Engineer: The target is a TrkA-N domain-containing protein from Clostridium, possibly just one domain of it: MYNAIIGTGIFTKLLIENFIESNKNIILISNKDDLEKFKNDTSIIKKSLDIKNSKLIRYEILSKNYSKTIIYTDNDMLTLMLAESLKDIDNIYAIFNSKSINKLVTSNCNCLFIDEIFKKYFNEEIL

The starting antibody Fv is: VH: EVQLVESGGGLVQPGGSLRLSCAASGFTFSDYRMHWVRQAPGKGLEWVAAIKADTGNTYYADSVKGRFTISADTSKNTAYLQMNSLRAEDTAVYYCSRLSQPQLFDVWGQGTLVTVSS VL: DIQMTQSPSSLSASVGDRVTITCRASQDIFDLLAWYQQKPGKAPKLLIYSASTLQSGVPSRFSGSRSGTDFTLTISSLQPEDFATYYCQQYFEYPYTFGQGTKVEIK

Folding the sequences together gives this model.
Amino acid sequence: MYNAIIGTGIFTKLLIENFIESNKNIILISNKDDLEKFKNDTSIIKKSLDIKNSKLIRYEILSKNYSKTIIYTDNDMLTLMLAESLKDIDNIYAIFNSKSINKLVTSNCNCLFIDEIFKKYFNEEIL
Amino acid sequence: EVQLVESGGGLVQPGGSLRLSCAASGFTFSDYRMHWVRQAPGKGLEWVAAIKADTGNTYYADSVKGRFTISADTSKNTAYLQMNSLRAEDTAVYYCSRLSQPQLFDVWGQGTLVTVSS
Amino acid sequence: DIQMTQSPSSLSASVGDRVTITCRASQDIFDLLAWYQQKPGKAPKLLIYSASTLQSGVPSRFSGSRSGTDFTLTISSLQPEDFATYYCQQYFEYPYTFGQGTKVEIK
């Protein structure tokens, strides 16, 4: 059973490491240019799709039986567009860079906000 | 055995209300999306509403938005369709059905008739 | 919303005939199309999903195909139990929508 990561961002390598260390199978789905940065990573399957095409991504998720689908890009508006396109599908998780995007989210969301997580950790471990 | 049984249909006046039930057996209700599909006498099939039992997310056809509410009680393995402000064009047999991932409506109930007439 | 245009609305056929029913989607739905059979007074029965995949227990005389947004249900040799109404349905996005149906009647 595979887990899907849609898009790439600054923390994508860390996300991949966490899945691999947990003995989980991963497919990385993104544009060709994004995937070039991972060309030497033999631990994951890579699939080139135009992630700006939300209908194509929706078809990929509907036609495959991924365990979890993680949407994470370096553009919170793109992440939001994809998450909204997939809002009726089970086990979809969206990782945003900024909590400020949350006011635009129109559905229940398995949403993570990197800046909020950092603030919580900083408060708990340093302050 | 996987089963769906609809109930709650009947005769109602325009503007009235009715609540349909869909009792499920033979499967874990929270693992599936539940749907209502209706069929007016002598007419085709029309999708009405859906619910994801685990999240509570709901979806409606434009023809029923604001008037119908789909809900689920996972402890009773039952989906509901609350129908308010009923109109003559809501007269139909109402089927409940289960969506199986990645497959489609693979299990249907027998249907319950709703007649909206003055 | 995605409209499903089904044709013909009805047809008359004899046992043993080859029957073809078509359905067109107003938008790209990829292969996320199903075909149902419904007999009077009964709930619909799933025949085909993913445009061409036969549901378990459905006779092999039923088949489905896709060309772009055009979809076809074929019954290769019509049997007495096949006189029914047939519906296509897209499941790419809500609202899920059905074709208006094709009634297959005995000639």

Analyst: Every structure and outcome here is computed by a prediction model, with no binding measured.

Engineer: Numbering sequentially along each chain, round one is VL p.Tyr91Val, in CDR-L3. The tyrosine makes no steady target contact. Does the variant gain or lose affinity?

Analyst: It gains predicted affinity and becomes the best design so far. Valine only grazes target Leu62, while VH Lys52 trades its salt bridge with target Asp90 for contacts with Lys87 and Ile89. The benefit may be indirect, with a smaller side chain letting the loops settle differently.

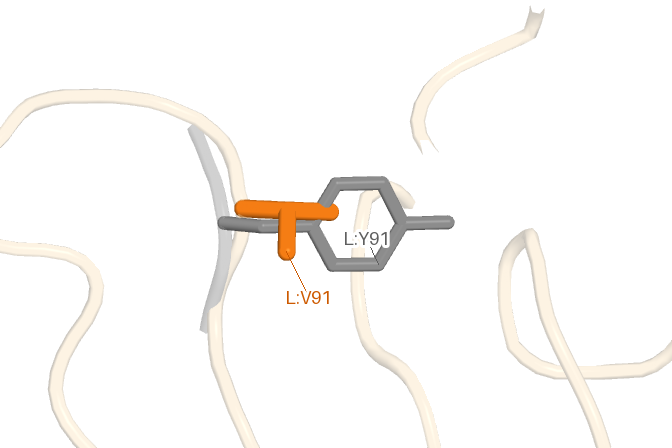
VL p.Tyr91Val, with the old side chain gray and the new one orange; target residues, blue in close-ups, are too distant to draw here. The close-ups each come from a single predicted structure, whose polar contacts are dashed; the discussion ignores those that don't recur across predictions.

Engineer: VL Phe30, in CDR-L1, rests against Lys55, Leu56 and Tyr59 on a target helix. How would p.Phe30Met change engagement?

Analyst: It greatly weakens modelled engagement. Methionine keeps only the Tyr59 contact. A flexible chain probably cannot cover this patch as a broad, rigid ring does.

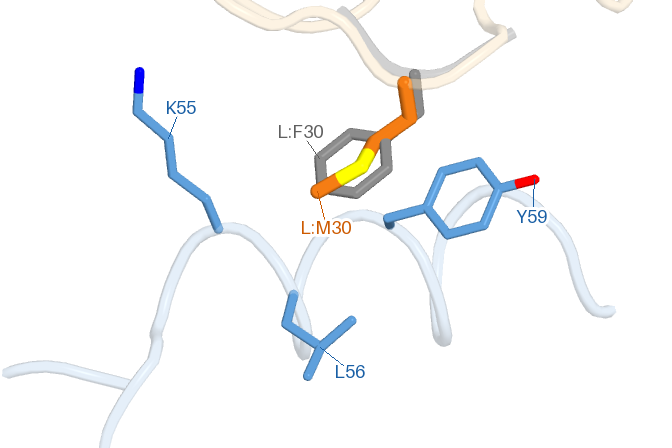
VL p.Phe30Met with target Lys55, Leu56 and Tyr59.

Engineer: In CDR-L3, VL Phe92 lies against target Lys55, Arg58 and Tyr59, and its backbone hydrogen-bonds to Arg58. VL Tyr94 leans on target Asp88. After p.Phe92Leu with p.Tyr94Asn, is binding up, down or flat?

Analyst: About flat in the prediction, so neither is kept. Leucine retains the packing and backbone bond with Arg58, and asparagine hydrogen-bonds to Asp88. New polar contacts may offset the lost packing, but the two effects cannot be separated.

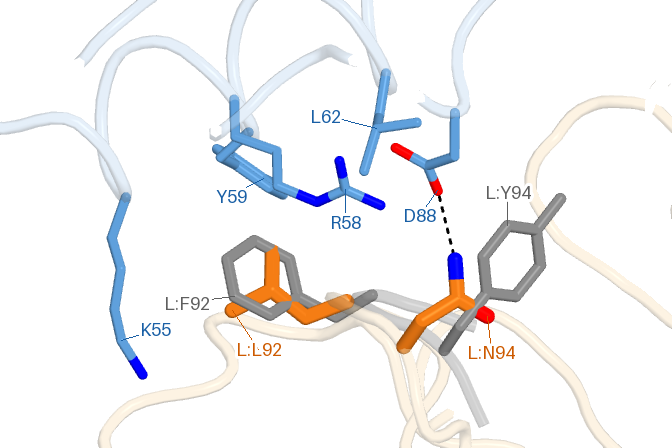
VL p.Phe92Leu and p.Tyr94Asn with target Lys55, Arg58, Tyr59, Leu62 and Asp88.

Engineer: VL Leu32, in CDR-L1, nestles against target Tyr59 and Leu62. If the best design so far acquires p.Leu32Phe, which way does binding move?

Analyst: Downward, the model suggests. The ring keeps both contacts and reaches target Ser63, but VH Lys52 loses its hydrogen bonds to the backbone of target Lys87 and Ile89. Extra bulk at the helix may shift the fit elsewhere.

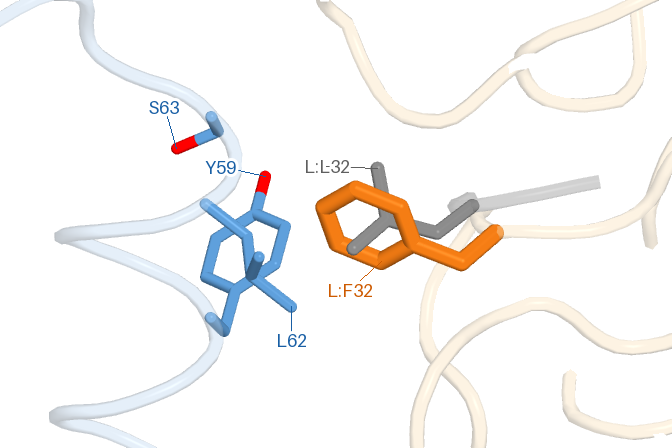
VL p.Leu32Phe with target Tyr59, Leu62 and Ser63.

Engineer: VH Arg33, in CDR-H1, forms a salt bridge with target Asp88 and hydrogen-bonds to its backbone. VH Gln103, in CDR-H3, touches target Leu62. Is p.Arg33Lys with p.Gln103Lys a stronger binder, a weaker one, or no change?

Analyst: A weaker binder, as predicted. VH Lys33 scarcely reaches Asp88, and VH Lys103 has no steady partner. Lysine lacks arginine's branched array of hydrogen-bond donors, and its charge is a poor match for Leu62, so either swap could be responsible.

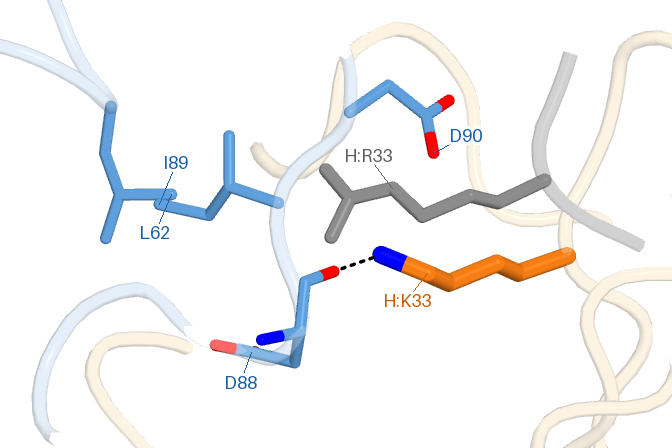
VH p.Arg33Lys with target Leu62, Asp88, Ile89 and Asp90.

Engineer: VL p.Phe30Leu replaces the ring covering target Lys55, Leu56 and Tyr59. Is affinity gained or lost?

Analyst: Predicted affinity falls sharply, and the model finds no reliable way to seat the antibody. Together with the methionine result, this suggests that hydrophobicity alone is insufficient and the ring's size and flatness matter.

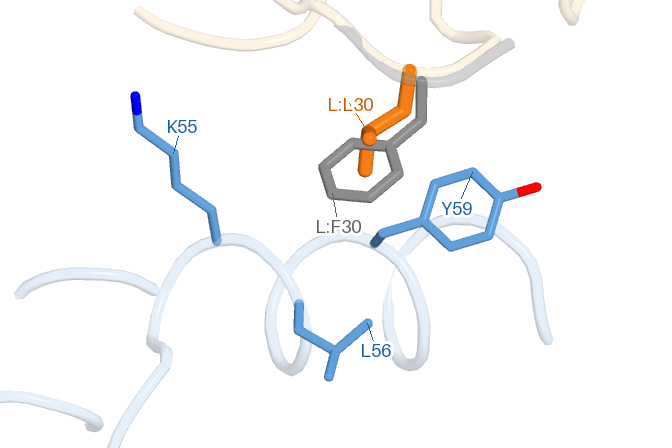
VL p.Phe30Leu with target Lys55, Leu56 and Tyr59.

Engineer: VH Asp54, in CDR-H2, presses against target Asp90 despite their shared charge, and hydrogen-bonds to the backbone of Asn91. What does p.Asp54Ser do to engagement?

Analyst: It leaves computed engagement about the same, so aspartate stays. Serine hydrogen-bonds to Asp90, and VH Lys52 regains its salt bridge there. Relief from repulsion may be balanced by losing the packing and the Asn91 bond.

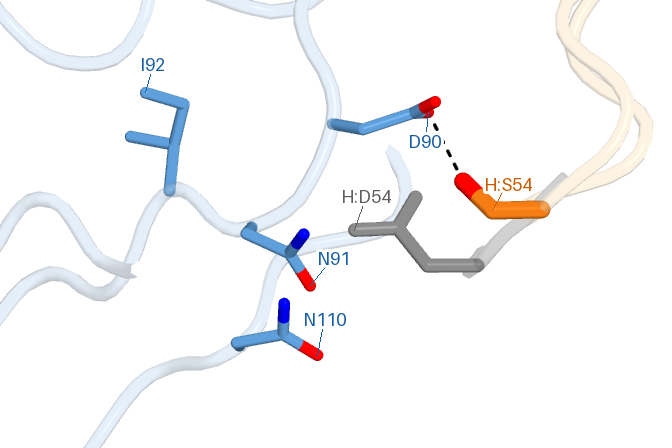
VH p.Asp54Ser with target Asp90, Asn91, Ile92 and Asn110.

Engineer: Take VL p.Leu32Tyr, where leucine meets target Tyr59 and Leu62. Up, down or flat?

Analyst: Far down in the prediction, with no trustworthy bound arrangement. Tyrosine adds a hydroxyl to a ring that already seems too bulky, and burying that polar group may cost still more.

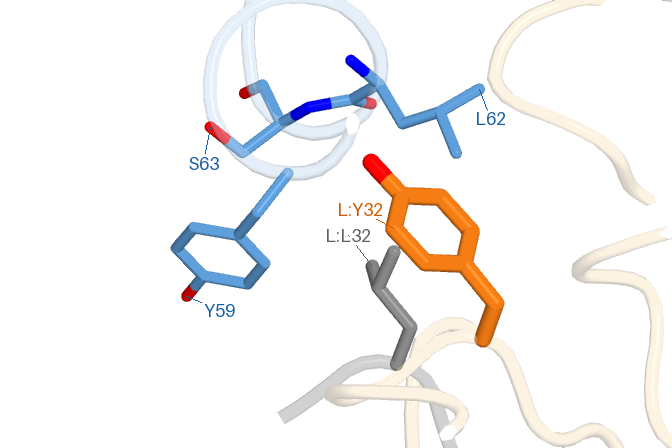
VL p.Leu32Tyr with target Tyr59, Leu62 and Ser63.

Engineer: Suppose VL Tyr94, which lies against target Asp88, undergoes p.Tyr94Asp. Where does binding go?

Analyst: Probably nowhere; predicted binding stays about level, and tyrosine is retained. The new aspartate sits near the like charge of Asp88, while VH Lys52 again exchanges backbone bonds for the Asp90 salt bridge. The contacts don't explain this tolerance, though it fits the earlier round with asparagine.

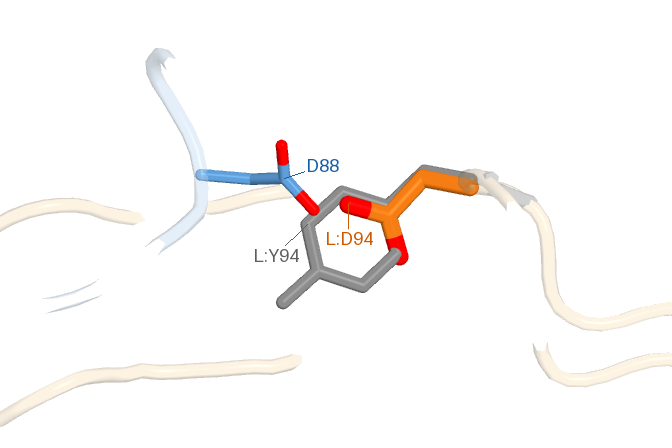
VL p.Tyr94Asp with target Asp88.

Engineer: Now VL p.Leu32Met with VL p.Phe92Asp. The leucine touches target Tyr59 and Leu62, and the phenylalanine Lys55, Arg58 and Tyr59. Stronger, weaker or no change?

Analyst: A much weaker binder by prediction, and its placement on the target is uncertain. Both swaps alter the packing around Tyr59, but this round cannot apportion the loss.

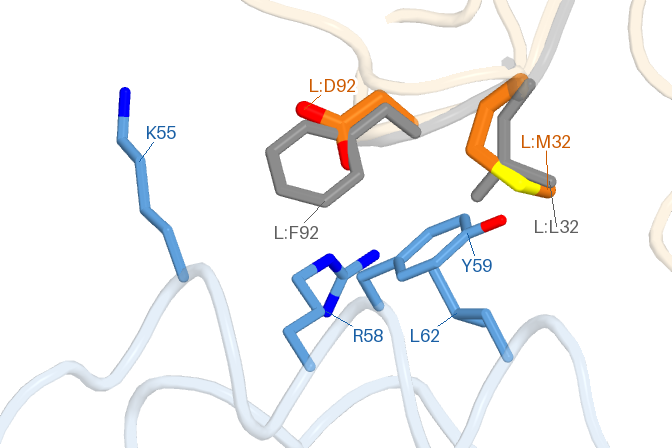
VL p.Phe92Asp and p.Leu32Met, laid onto the earlier design's pose, with target Lys55, Arg58, Tyr59 and Leu62.

Engineer: VH Asn57, in CDR-H2, hydrogen-bonds to target Asn108. Combine VH p.Asn57Thr with VL p.Leu32Phe, at the contact with target Tyr59 and Leu62. Does affinity rise or fall?

Analyst: The variant loses predicted affinity. Threonine preserves the Asn108 bond, and phenylalanine again extends to Ser63. Since p.Leu32Phe is unfavorable alone, it could account for the drop, and threonine offers no evident rescue.

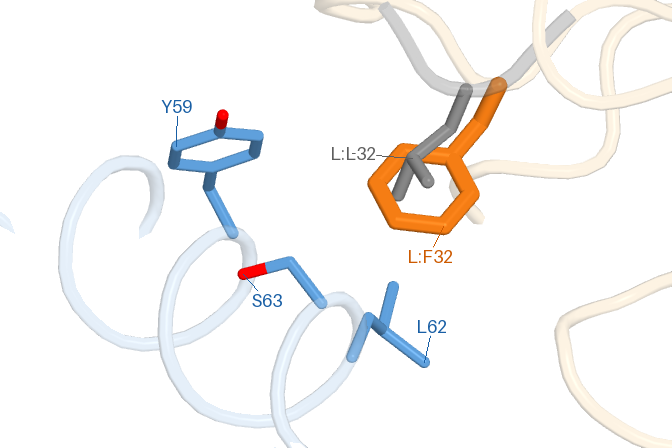
VL p.Leu32Phe with target Tyr59, Leu62 and Ser63.

Engineer: How does VL p.Phe92Asp alone change engagement, replacing the ring against target Lys55, Arg58 and Tyr59?

Analyst: It severely weakens modelled engagement, leaving no dependable pose. This swap is enough to explain the drop seen alongside p.Leu32Met, so methionine's own effect remains unknown. Although Lys55 and Arg58 are positive, the site apparently favors nonpolar packing, which leucine can supply and aspartate cannot.

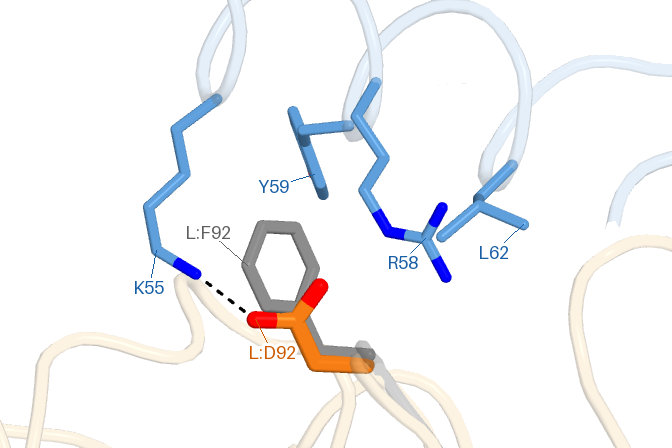
VL p.Phe92Asp with target Lys55, Arg58, Tyr59 and Leu62.

Engineer: VH Lys52, in CDR-H2, hydrogen-bonds to the backbone of target Lys87 and Ile89 and lies along Asp88, Ile89 and Asp90. Up, down or flat after p.Lys52Ser?

Analyst: Up, according to the model, making this the best design so far. Serine replaces those contacts with a hydrogen bond to Asp90. Lysine keeps changing partners between variants, so a short polar side chain may fit this target loop more comfortably.

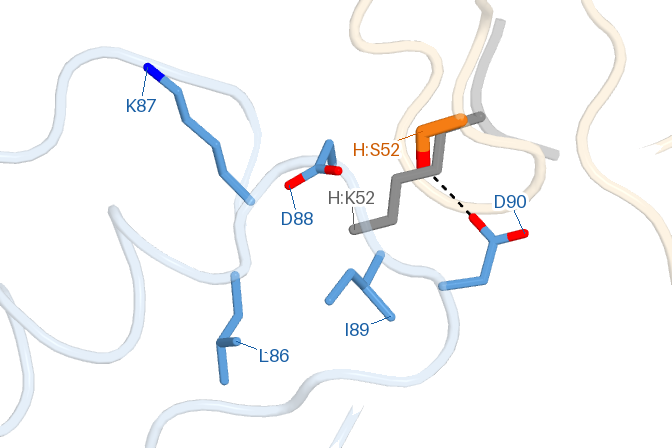
VH p.Lys52Ser with target Leu86, Lys87, Asp88, Ile89 and Asp90.

Engineer: VH Tyr32, in CDR-H1, has no steady target contact. VH Tyr59, in CDR-H2, hydrogen-bonds to the backbone of target Lys87 and rests on Asp88. With p.Tyr32His and p.Tyr59Ser added, which way does binding move?

Analyst: Upward, in the prediction, and both are kept. Histidine just brushes target Asp90, and serine makes no lasting contact. VH Asn57 now bonds to the Lys87 backbone, and VH Thr55 settles against target Asn108. Smaller side chains may let CDR-H2 sit closer, though neither swap can be credited alone.

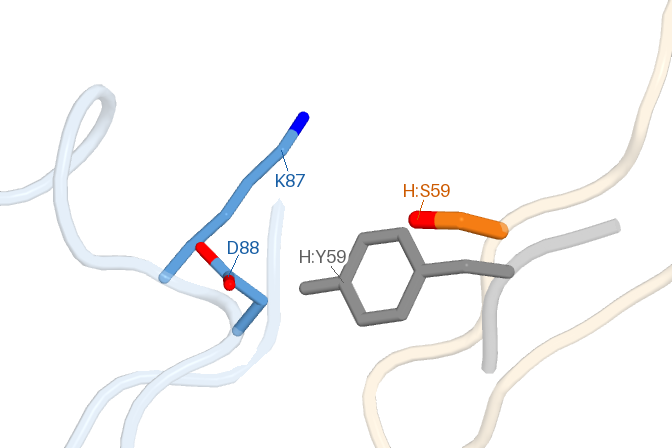
VH p.Tyr59Ser with target Lys87 and Asp88.

Engineer: Which design is best overall?

Analyst: The one carrying VL p.Tyr91Val and VH p.Tyr32His, p.Lys52Ser and p.Tyr59Ser. Its predicted binding is far better than the start's, with a confidently modelled interface: VH: EVQLVESGGGLVQPGGSLRLSCAASGFTFSDHRMHWVRQAPGKGLEWVAAISADTGNTSYADSVKGRFTISADTSKNTAYLQMNSLRAEDTAVYYCSRLSQPQLFDVWGQGTLVTVSS VL: DIQMTQSPSSLSASVGDRVTITCRASQDIFDLLAWYQQKPGKAPKLLIYSASTLQSGVPSRFSGSRSGTDFTLTISSLQPEDFATYYCQQVFEYPYTFGQGTKVEIK

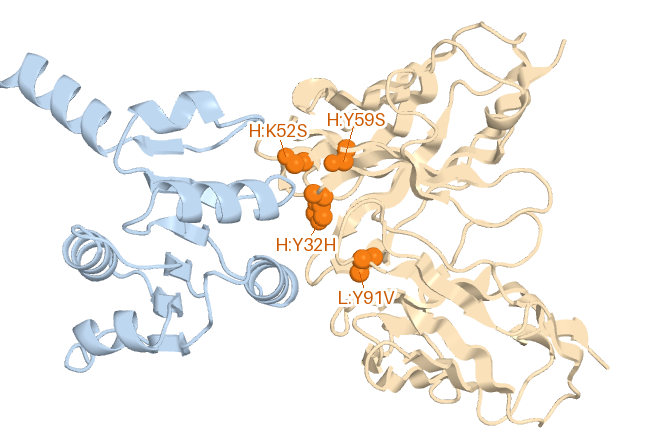
The whole final complex, with the target pale blue, the binder pale orange and side chains that differ from the start as orange spheres.

Engineer: What does this target want from a binder?

Analyst: On the target helix from Lys55 to Leu62, the predictions favor well-fitted nonpolar packing: phenylalanine at VL 30, leucine at VL 32, and phenylalanine or possibly leucine at VL 92. They disfavor methionine or leucine at VL 30, aromatic rings at VL 32, and aspartate at VL 92.

At the target loops around Asp88, Asp90 and Asn108, they favor polar partners: VH Arg33 for Asp88, a small serine at VH 52, and hydrogen bonds from the CDR-H2 backbone and VH Asn57. Avoid putting lysines at both VH 33 and VH 103. VH 54 and VL 94 tolerate the swaps tried. Finally, the favored designs have smaller side chains at VL 91, VH 52 and, jointly, VH 32 and VH 59, so making room may matter more here than adding contacts.